# Antibody Fv edits against acyl carrier protein

The target is acyl carrier protein.

Target sequence (residues named without a prefix): MNRAQARAAVHLLIRHWLDEPVDFDDQNGLSELGLDRDDIEALLWRLEDRFDLGVLPREEQRALGQLERVDDLVQWLLEKARQNQD

Starting Fv (heavy chain H:, light chain L:, each numbered sequentially): VH: EVQLVQSGAEVKKPGSSVKVSCKASGGTFRRFTISWVRQAPGQGLEWMGGIDHLEGTINYAQKFQGRVTITADESTSTAYMELSSLRSEDTAVYYCARSDVKDPHMLDSWGQGTLVTVSS VL: NFMLTQPHSVSESPGKTVTISCTRSSGILNPNRVYWYQQRPGSAPTTVIYRGIYRSSGVPDRFSGSIDSSSNSASLTISGLKTEDEADYYCQSYDSSLSELVFGGGTKLTVL

Folding the sequences together gives this model.
Amino acid sequence: MNRAQARAAVHLLIRHWLDEPVDFDDQNGLSELGLDRDDIEALLWRLEDRFDLGVLPREEQRALGQLERVDDLVQWLLEKARQNQD
Amino acid sequence: EVQLVQSGAEVKKPGSSVKVSCKASGGTFRRFTISWVRQAPGQGLEWMGGIDHLEGTINYAQKFQGRVTITADESTSTAYMELSSLRSEDTAVYYCARSDVKDPHMLDSWGQGTLVTVSS
Amino acid sequence: NFMLTQPHSVSESPGKTVTISCTRSSGILNPNRVYWYQQRPGSAPTTVIYRGIYRSSGVPDRFSGSIDSSSNSASLTISGLKTEDEADYYCQSYDSSLSELVFGGGTKLTVL
Repeated sequence: MNRAQARAAVHLLIRHWLDEPVDFDDQNGLSELGLDRDDIEALLWRLEDRFDLGVLPREEQRALGQLERVDDLVQWLLEKARQNQD
Repeated sequence: EVQLVQSGAEVKKPGSSVKVSCKASGGTFRRFTISWVRQAPGQGLEWMGGIDHLEGTINYAQKFQGRVTITADESTSTAYMELSSLRSEDTAVYYCARSDVKDPHMLDSWGQGTLVTVSS
Repeated sequence: NFMLTQPHSVSESPGKTVTISCTRSSGILNPNRVYWYQQRPGSAPTTVIYRGIYRSSGVPDRFSGSIDSSSNSASLTISGLKTEDEADYYCQSYDSSLSELVFGGGTKLTVL
């Protein structure tokens, strides 16, 4: 998976998750988009499932504490997809 | 709590079609998957297919490919399953089930079931 | 594609422990994609275990799930059996190659 594919997957998922169409880019804050911690956890699980990622619960909880912006989620997905190939 | 209410029981002739509805209340309809699972009398559970509104995808079990059509109306929070070319072995209870919000493969909430009887 | 094989029936006395197996026929069982459902007669299934080992909300802690990678199987264990546990139990997984949910054949638990 390259960055463009990871970005597209994250942006599509967030856009479909939100109740109203909102323009955003990679620098937008997740809470700024109205996503609370439960929403972000659901987005993580959806990405893990779509890409068949074997992410440990402890790793998920660490990520939840560190994810602030859309780009953070893109980088997280890209990192986990690369690790899953190992 | 999410509730799934299905349309009533139906008696059908061989060769006809049946369309079962599943109205979801509670939660945000577009954020989860609706699956259809049937159970013939005295038999096990059999997944027929599902619709993922968030992803915009529809998947069918190979066994039912070409005979089953799954649709949804987001404005009424209602999913539909239509099974064509009915045979006596299609006599079963048909369930709709909603996924968990976080896990699209977990069938978290189930409808009450719709008995479809195909008379020979 | 693959099948999930369960014993057709198991029985045990109240207060005892029963284990129901679920074996994947081909390919490696994904421990994060194993689900267990309980179905009482005349009722829709309800979720007992998700992602192999986690109890669904409201499920007593005497229900537990486990994964045995060496036998390519999952198990549902019910300790302190009660007569209300008498039901059909189904395991379920996901076949990513076909994009299908896969159910086991079901196990009838009798509490004698």

Every structure and binding effect described here is predicted by computation, not measured.

## Mutant 1: H:V101P

Proline replaces H:V101, a CDR-H3 residue resting against target W17. The modelled interface is about as good as before, so the starting design remains the current lead. Proline keeps the W17 contact and adds a backbone hydrogen bond to R46. Elsewhere H:E55 pairs with R46 while H:K102 stops packing against E41, so gains and losses may cancel.

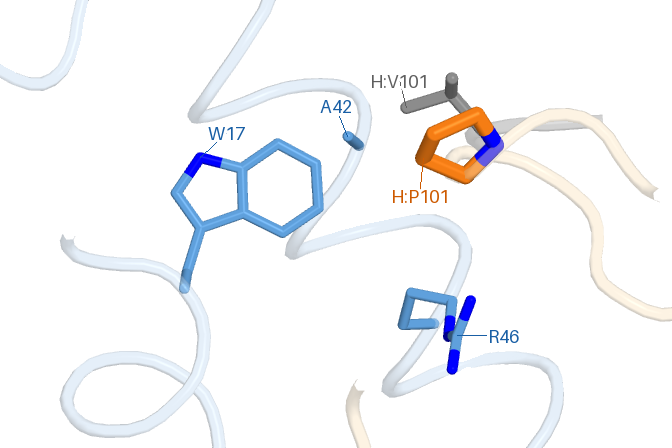
H:V101P beside W17, A42 and R46, with the old side chain gray, the new one orange and target residues blue. The close-ups each come from a single predicted structure, whose polar contacts are dashed; only those that persist from model to model count as bonds in the text.

## Mutant 2: H:K102W

H:K102 in CDR-H3 lies across E41, A42 and W45 and forms a salt bridge with E41. With tryptophan there, the mutant is expected to be a weaker binder and is dropped. The new residue cannot be placed reliably, though a rigid, uncharged ring plausibly suits this acidic helix less than a flexible cation does.

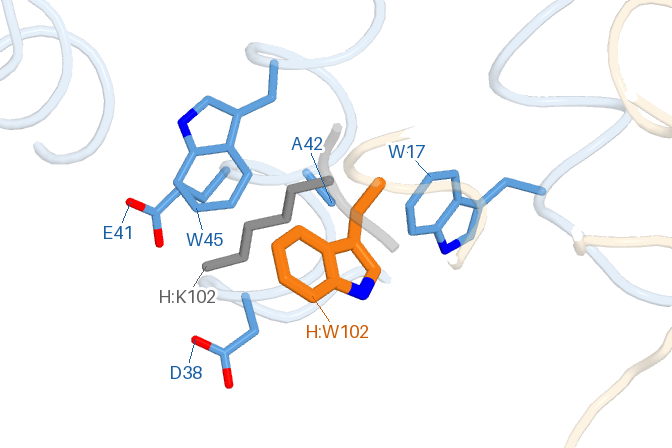
H:K102W with target W17, D38, E41, A42 and W45.

## Mutant 3: L:Y54L

L:Y54 in CDR-L2, which only grazes P57, becomes leucine. The prediction is essentially level, and the current lead stays. Leucine makes no lasting target contact, while L:N32 gains a hydrogen bond to the V55 backbone. This peripheral side chain probably contributes little.

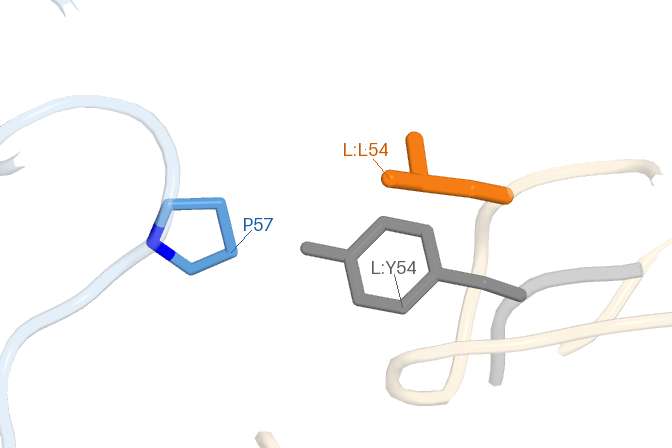
L:Y54L with target P57.

## Mutant 4: H:H105K

Lysine replaces H:H105, a CDR-H3 residue that touches D49 and hydrogen-bonds to it. The modelled interface improves, and this mutant becomes the current lead. Lysine still lies against D49 and now forms a salt bridge with it. A full positive charge likely complements the carboxylate better than a mostly neutral histidine.

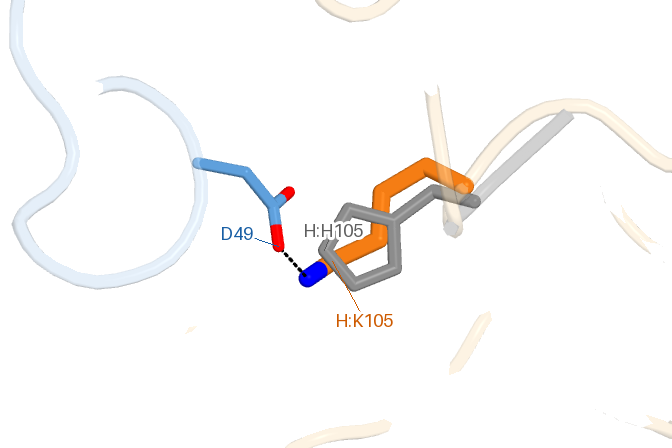
H:H105K with target D49.

## Mutant 5: H:F32T

H:F32 in CDR-H1 has no persistent contact with the target and is changed to threonine. The mutant comes out ahead in the prediction, so the edit joins H:H105K in the current lead. Threonine also stays clear of the target. Elsewhere, H:K102 gains a salt bridge to D38 and L:N32 bonds to the V55 backbone, while packing of H:K102 on E41 and H:P104 on D49 is lost. The benefit seems indirect, perhaps because neighbouring loops settle differently around a smaller residue.

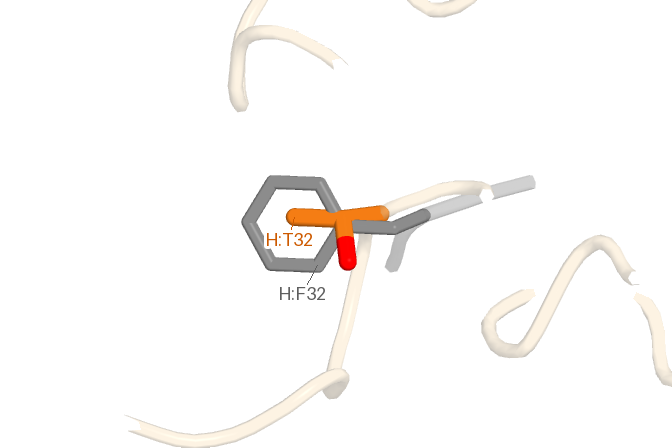
H:F32T, with no target residue near enough to draw.

## Mutant 6: H:R31K

H:R31 in CDR-H1 leans on W17, hydrogen-bonds to its backbone and forms a salt bridge with D19, while its own backbone bonds to R46. Changing it to lysine leaves predicted binding about the same, and the edit is not kept. The hydrogen bond to W17 goes, the other contacts survive, and L:Y50 now touches W45. The retained charge is apparently sufficient.

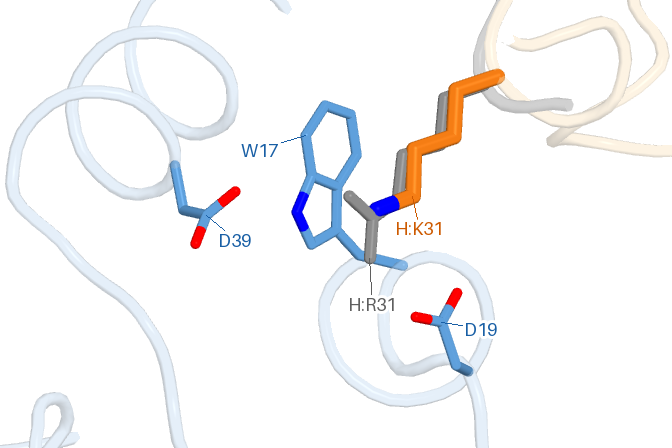
H:R31K with target W17, D19 and D39.

## Mutant 7: H:R31M

Methionine takes the place of H:R31, the partner of W17, D19 and R46. The modelled interface deteriorates, and the current lead stands. W17 packing and the backbone bond to R46 persist, but the D19 salt bridge and W17 hydrogen bond vanish. That polar loss seems to outweigh new contacts from H:P104 to D49 and from L:R33 to D49 and D52.

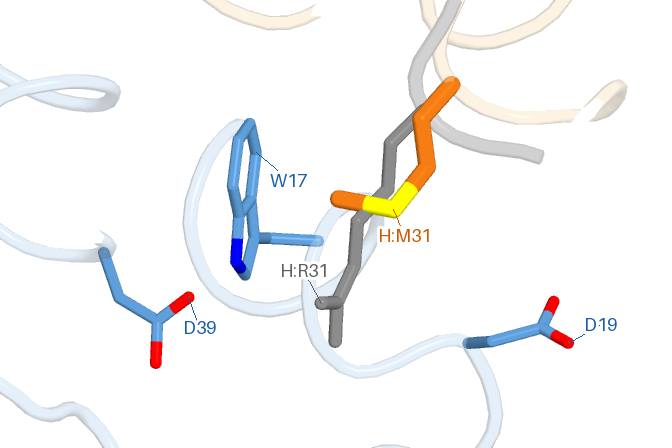
H:R31M with target W17, D19 and D39.

## Mutant 8: H:D103N

H:D103 in CDR-H3 sits against W45, close to the like charge of D49, and is replaced by neutral asparagine. This mutant comes out behind in the prediction and is set aside. Asparagine still touches W45, as L:Y50 now does too. Removing a repulsion would ordinarily help, and the contacts do not explain the result.

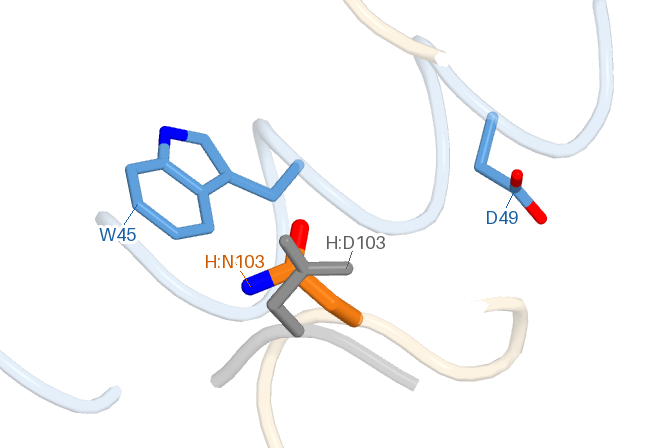
H:D103N with target W45 and D49.

## Mutant 9: H:V101P

The proline edit is now made in the lead carrying H:H105K and H:F32T, where H:V101 only brushes W17. Expected binding hardly moves, so valine stays. Proline skims W17 and R46, and H:P104 regains its contact with D49. The position seems to accept either small nonpolar residue in both backgrounds.

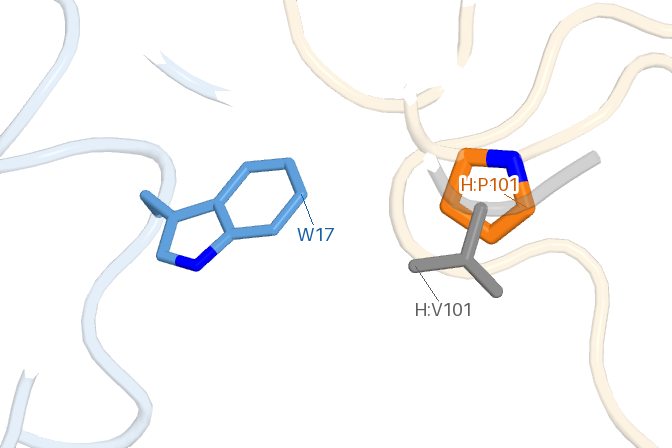
H:V101P with target W17.

## Mutant 10: H:L54N

H:L54 in CDR-H2, nestled among target H16, W17 and R46, becomes asparagine. A weaker binder is expected, and the edit is discarded. A backbone hydrogen bond to H16 replaces the packing, and H:D52 and H:E55 lose their salt bridges to R46. New contacts from H:V101 to R46 and L:Y50 to W45 do not compensate. Leucine's nonpolar bulk probably fills this patch and steadies R46 for its acidic partners.

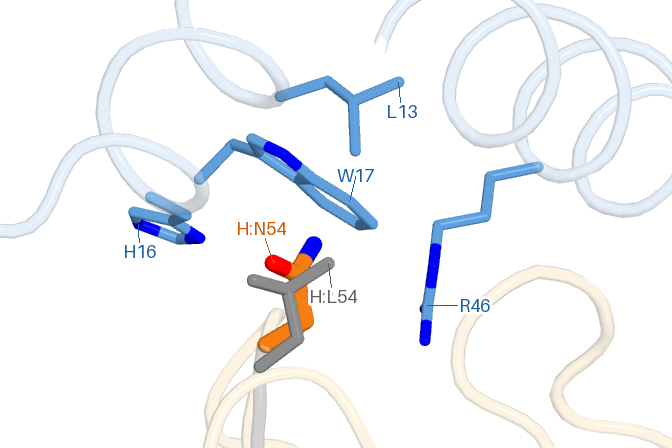
H:L54N with target L13, H16, W17 and R46.

## Mutant 11: H:R31F

Phenylalanine replaces H:R31, whose side chain engages W17 and D19. In the prediction it falls behind the current lead, which is retained. The ring packs against W17 and the backbone still bonds to R46, but the side chain's polar links are gone, as is the H:R30 hydrogen bond to W17. H:P104 gains contact with D49, and L:N30 with the backbones of target D52 and L53. As with methionine, packing alone appears insufficient here.

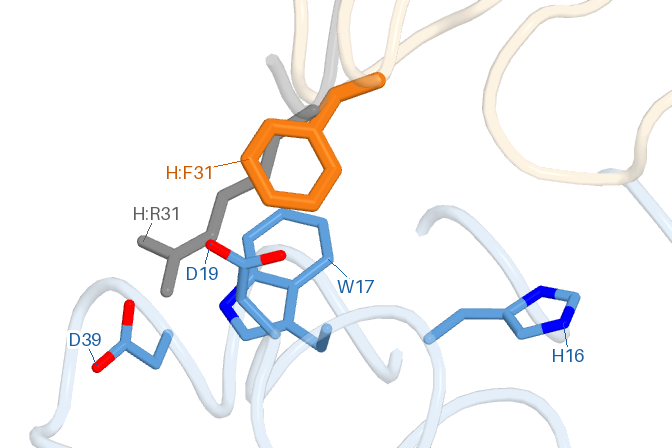
H:R31F with target H16, W17, D19 and D39.

## Mutant 12: H:R30K

H:R30 in CDR-H1 hydrogen-bonds to the backbones of target W17 and L18 and pairs with D19. Its lysine mutant draws level in the prediction, leaving the current lead in place. Lysine keeps only the salt bridge, which suggests that charge matters more here than the backbone bonds.

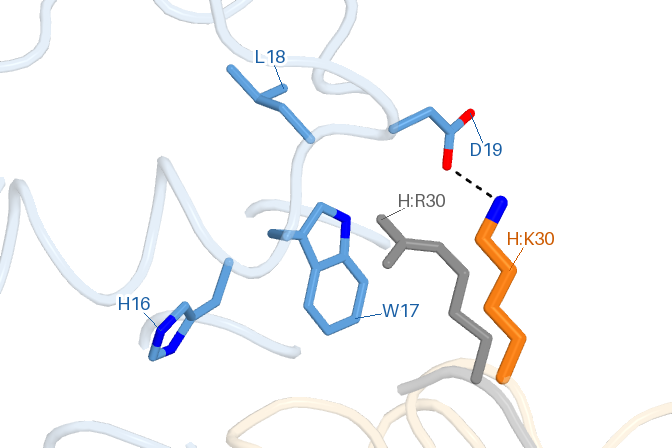
H:R30K with target H16, W17, L18 and D19.

## Mutant 13: H:L54V

Valine replaces H:L54 against target H16, W17 and R46. The modelled interface deteriorates, so leucine is kept. Valine touches R46 and makes a backbone hydrogen bond to H16, but packs against neither ring. The H:E55 link to R46 breaks, as do those from L:N32 to V55 and L:R51 to E60, although H:P104 and L:R33 gain contacts around D49. Being nonpolar seems insufficient without leucine's reach.

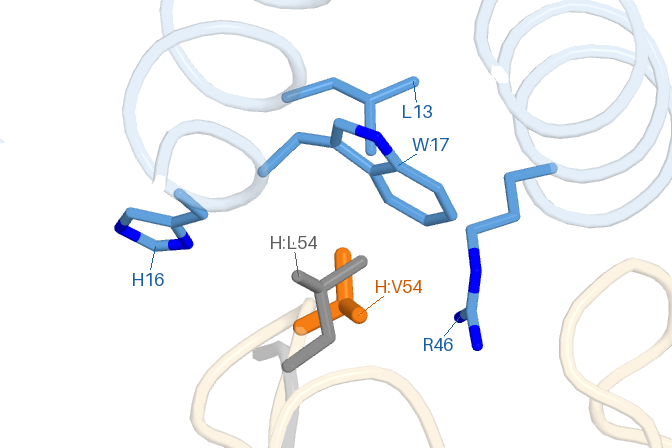
H:L54V with target L13, H16, W17 and R46.

## Mutant 14: H:K105Y

H:K105, which rests on D49 and forms a salt bridge with it, becomes tyrosine. The mutant is expected to bind more weakly and is not carried forward. Tyrosine touches and hydrogen-bonds to D49, much as histidine does in the starting design. Links from H:E55 to R46, L:N32 to V55 and L:R51 to E48 also disappear. This acidic area again seems to prefer a cation.

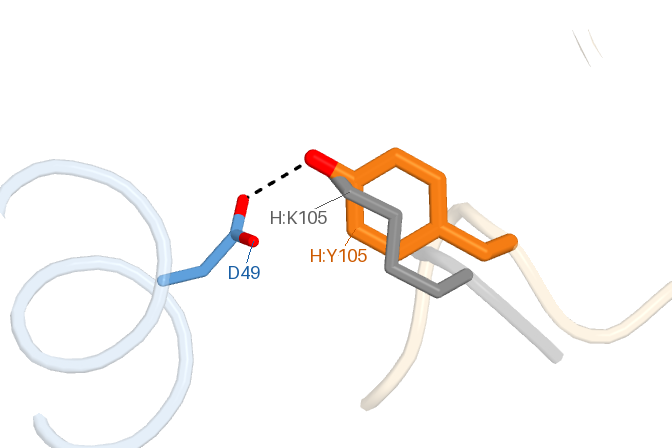
H:K105Y with target D49.

## Mutant 15: H:R30L

Leucine is substituted for H:R30, which reaches D19 and the backbones of target W17 and L18. The prediction puts this mutant behind, and arginine stays. Leucine finds no stable hold on the target. Since lysine is tolerated, losing the charge pair with D19 is the likely cost.

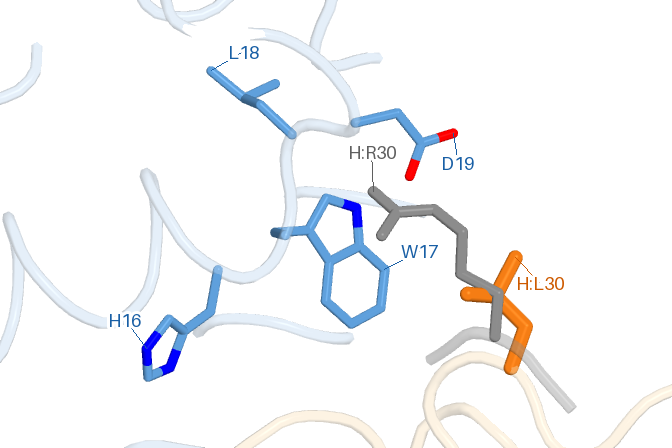
H:R30L with target H16, W17, L18 and D19.

## Mutant 16: H:R31H

H:R31, in contact with W17, D19 and R46, is changed to histidine. The modelled interface holds steady, and the current lead is unchanged. Histidine loses the D19 salt bridge but keeps the rest, including the hydrogen bond to the W17 backbone. Elsewhere, contacts with E41 and D49 are gained and links to D38 and V55 lost. Across the variants, this position appears to need a polar side-chain link, to either D19 or the W17 backbone.

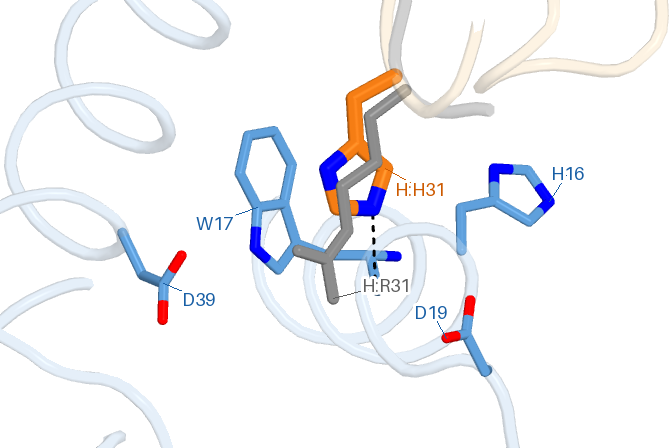
H:R31H with target H16, W17, D19 and D39.

## Mutant 17: L:R33L

L:R33 in CDR-L1 lies against D49 and forms a salt bridge with it. With leucine in its place, the mutant is expected to be a stronger binder and becomes the current lead. Leucine keeps the packing, and L:R51 trades its salt bridge with E60 for one with D49. H:K105 loses contact with D49, while H:K102 packs against E41 again. Relief of crowding among positive charges near D49 is one possible reason, though the contacts do not settle it.

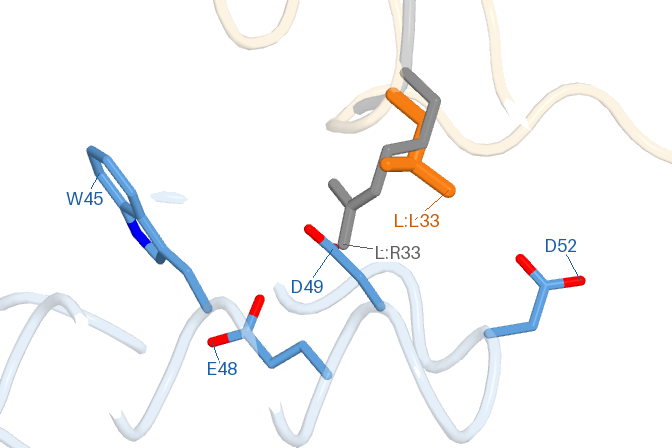
L:R33L with target W45, E48, D49 and D52.

## Final design: H:F32T, H:H105K and L:R33L

The best design overall carries these three edits. It comes out far ahead of the start in the prediction, and its interface is modelled with confidence.

Final sequence: VH: EVQLVQSGAEVKKPGSSVKVSCKASGGTFRRTTISWVRQAPGQGLEWMGGIDHLEGTINYAQKFQGRVTITADESTSTAYMELSSLRSEDTAVYYCARSDVKDPKMLDSWGQGTLVTVSS VL: NFMLTQPHSVSESPGKTVTISCTRSSGILNPNLVYWYQQRPGSAPTTVIYRGIYRSSGVPDRFSGSIDSSSNSASLTISGLKTEDEADYYCQSYDSSLSELVFGGGTKLTVL

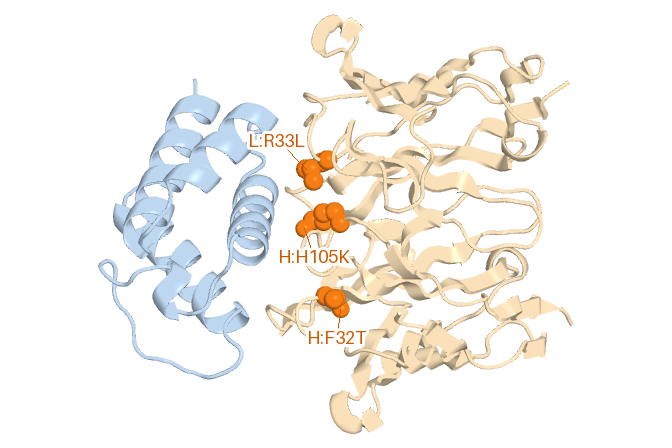
The final complex, with the target pale blue, the binder pale orange and side chains that differ from the start as orange spheres.

## What the predictions favor

Around target W17 and D19, the predictions favor a cation at H:30 and, at H:31, a side chain that both packs and makes a polar bond: arginine, lysine or histidine. Target H16, W17 and R46 are best met by leucine at H:54, with acidic H:D52 and H:E55 pairing with R46.

Along the helix from D38 to D49, H:K102 supplies charge and packing, H:D103 and H:P104 cover W45 and R46, and L:R51 touches W45 while pairing with E48 and D49. Lysine is preferred to histidine or tyrosine at H:105 while L:R33 is present, although its salt bridge is absent from the final model. More positive charge is not always favored, since leucine does better than arginine at L:33. Away from direct contact, threonine is preferred to phenylalanine at H:32.

The predictions argue against nonpolar residues at H:30 or H:31, a shorter or polar side chain at H:54, tryptophan at H:102, and neutralizing H:D103 with asparagine merely because it sits near another acid.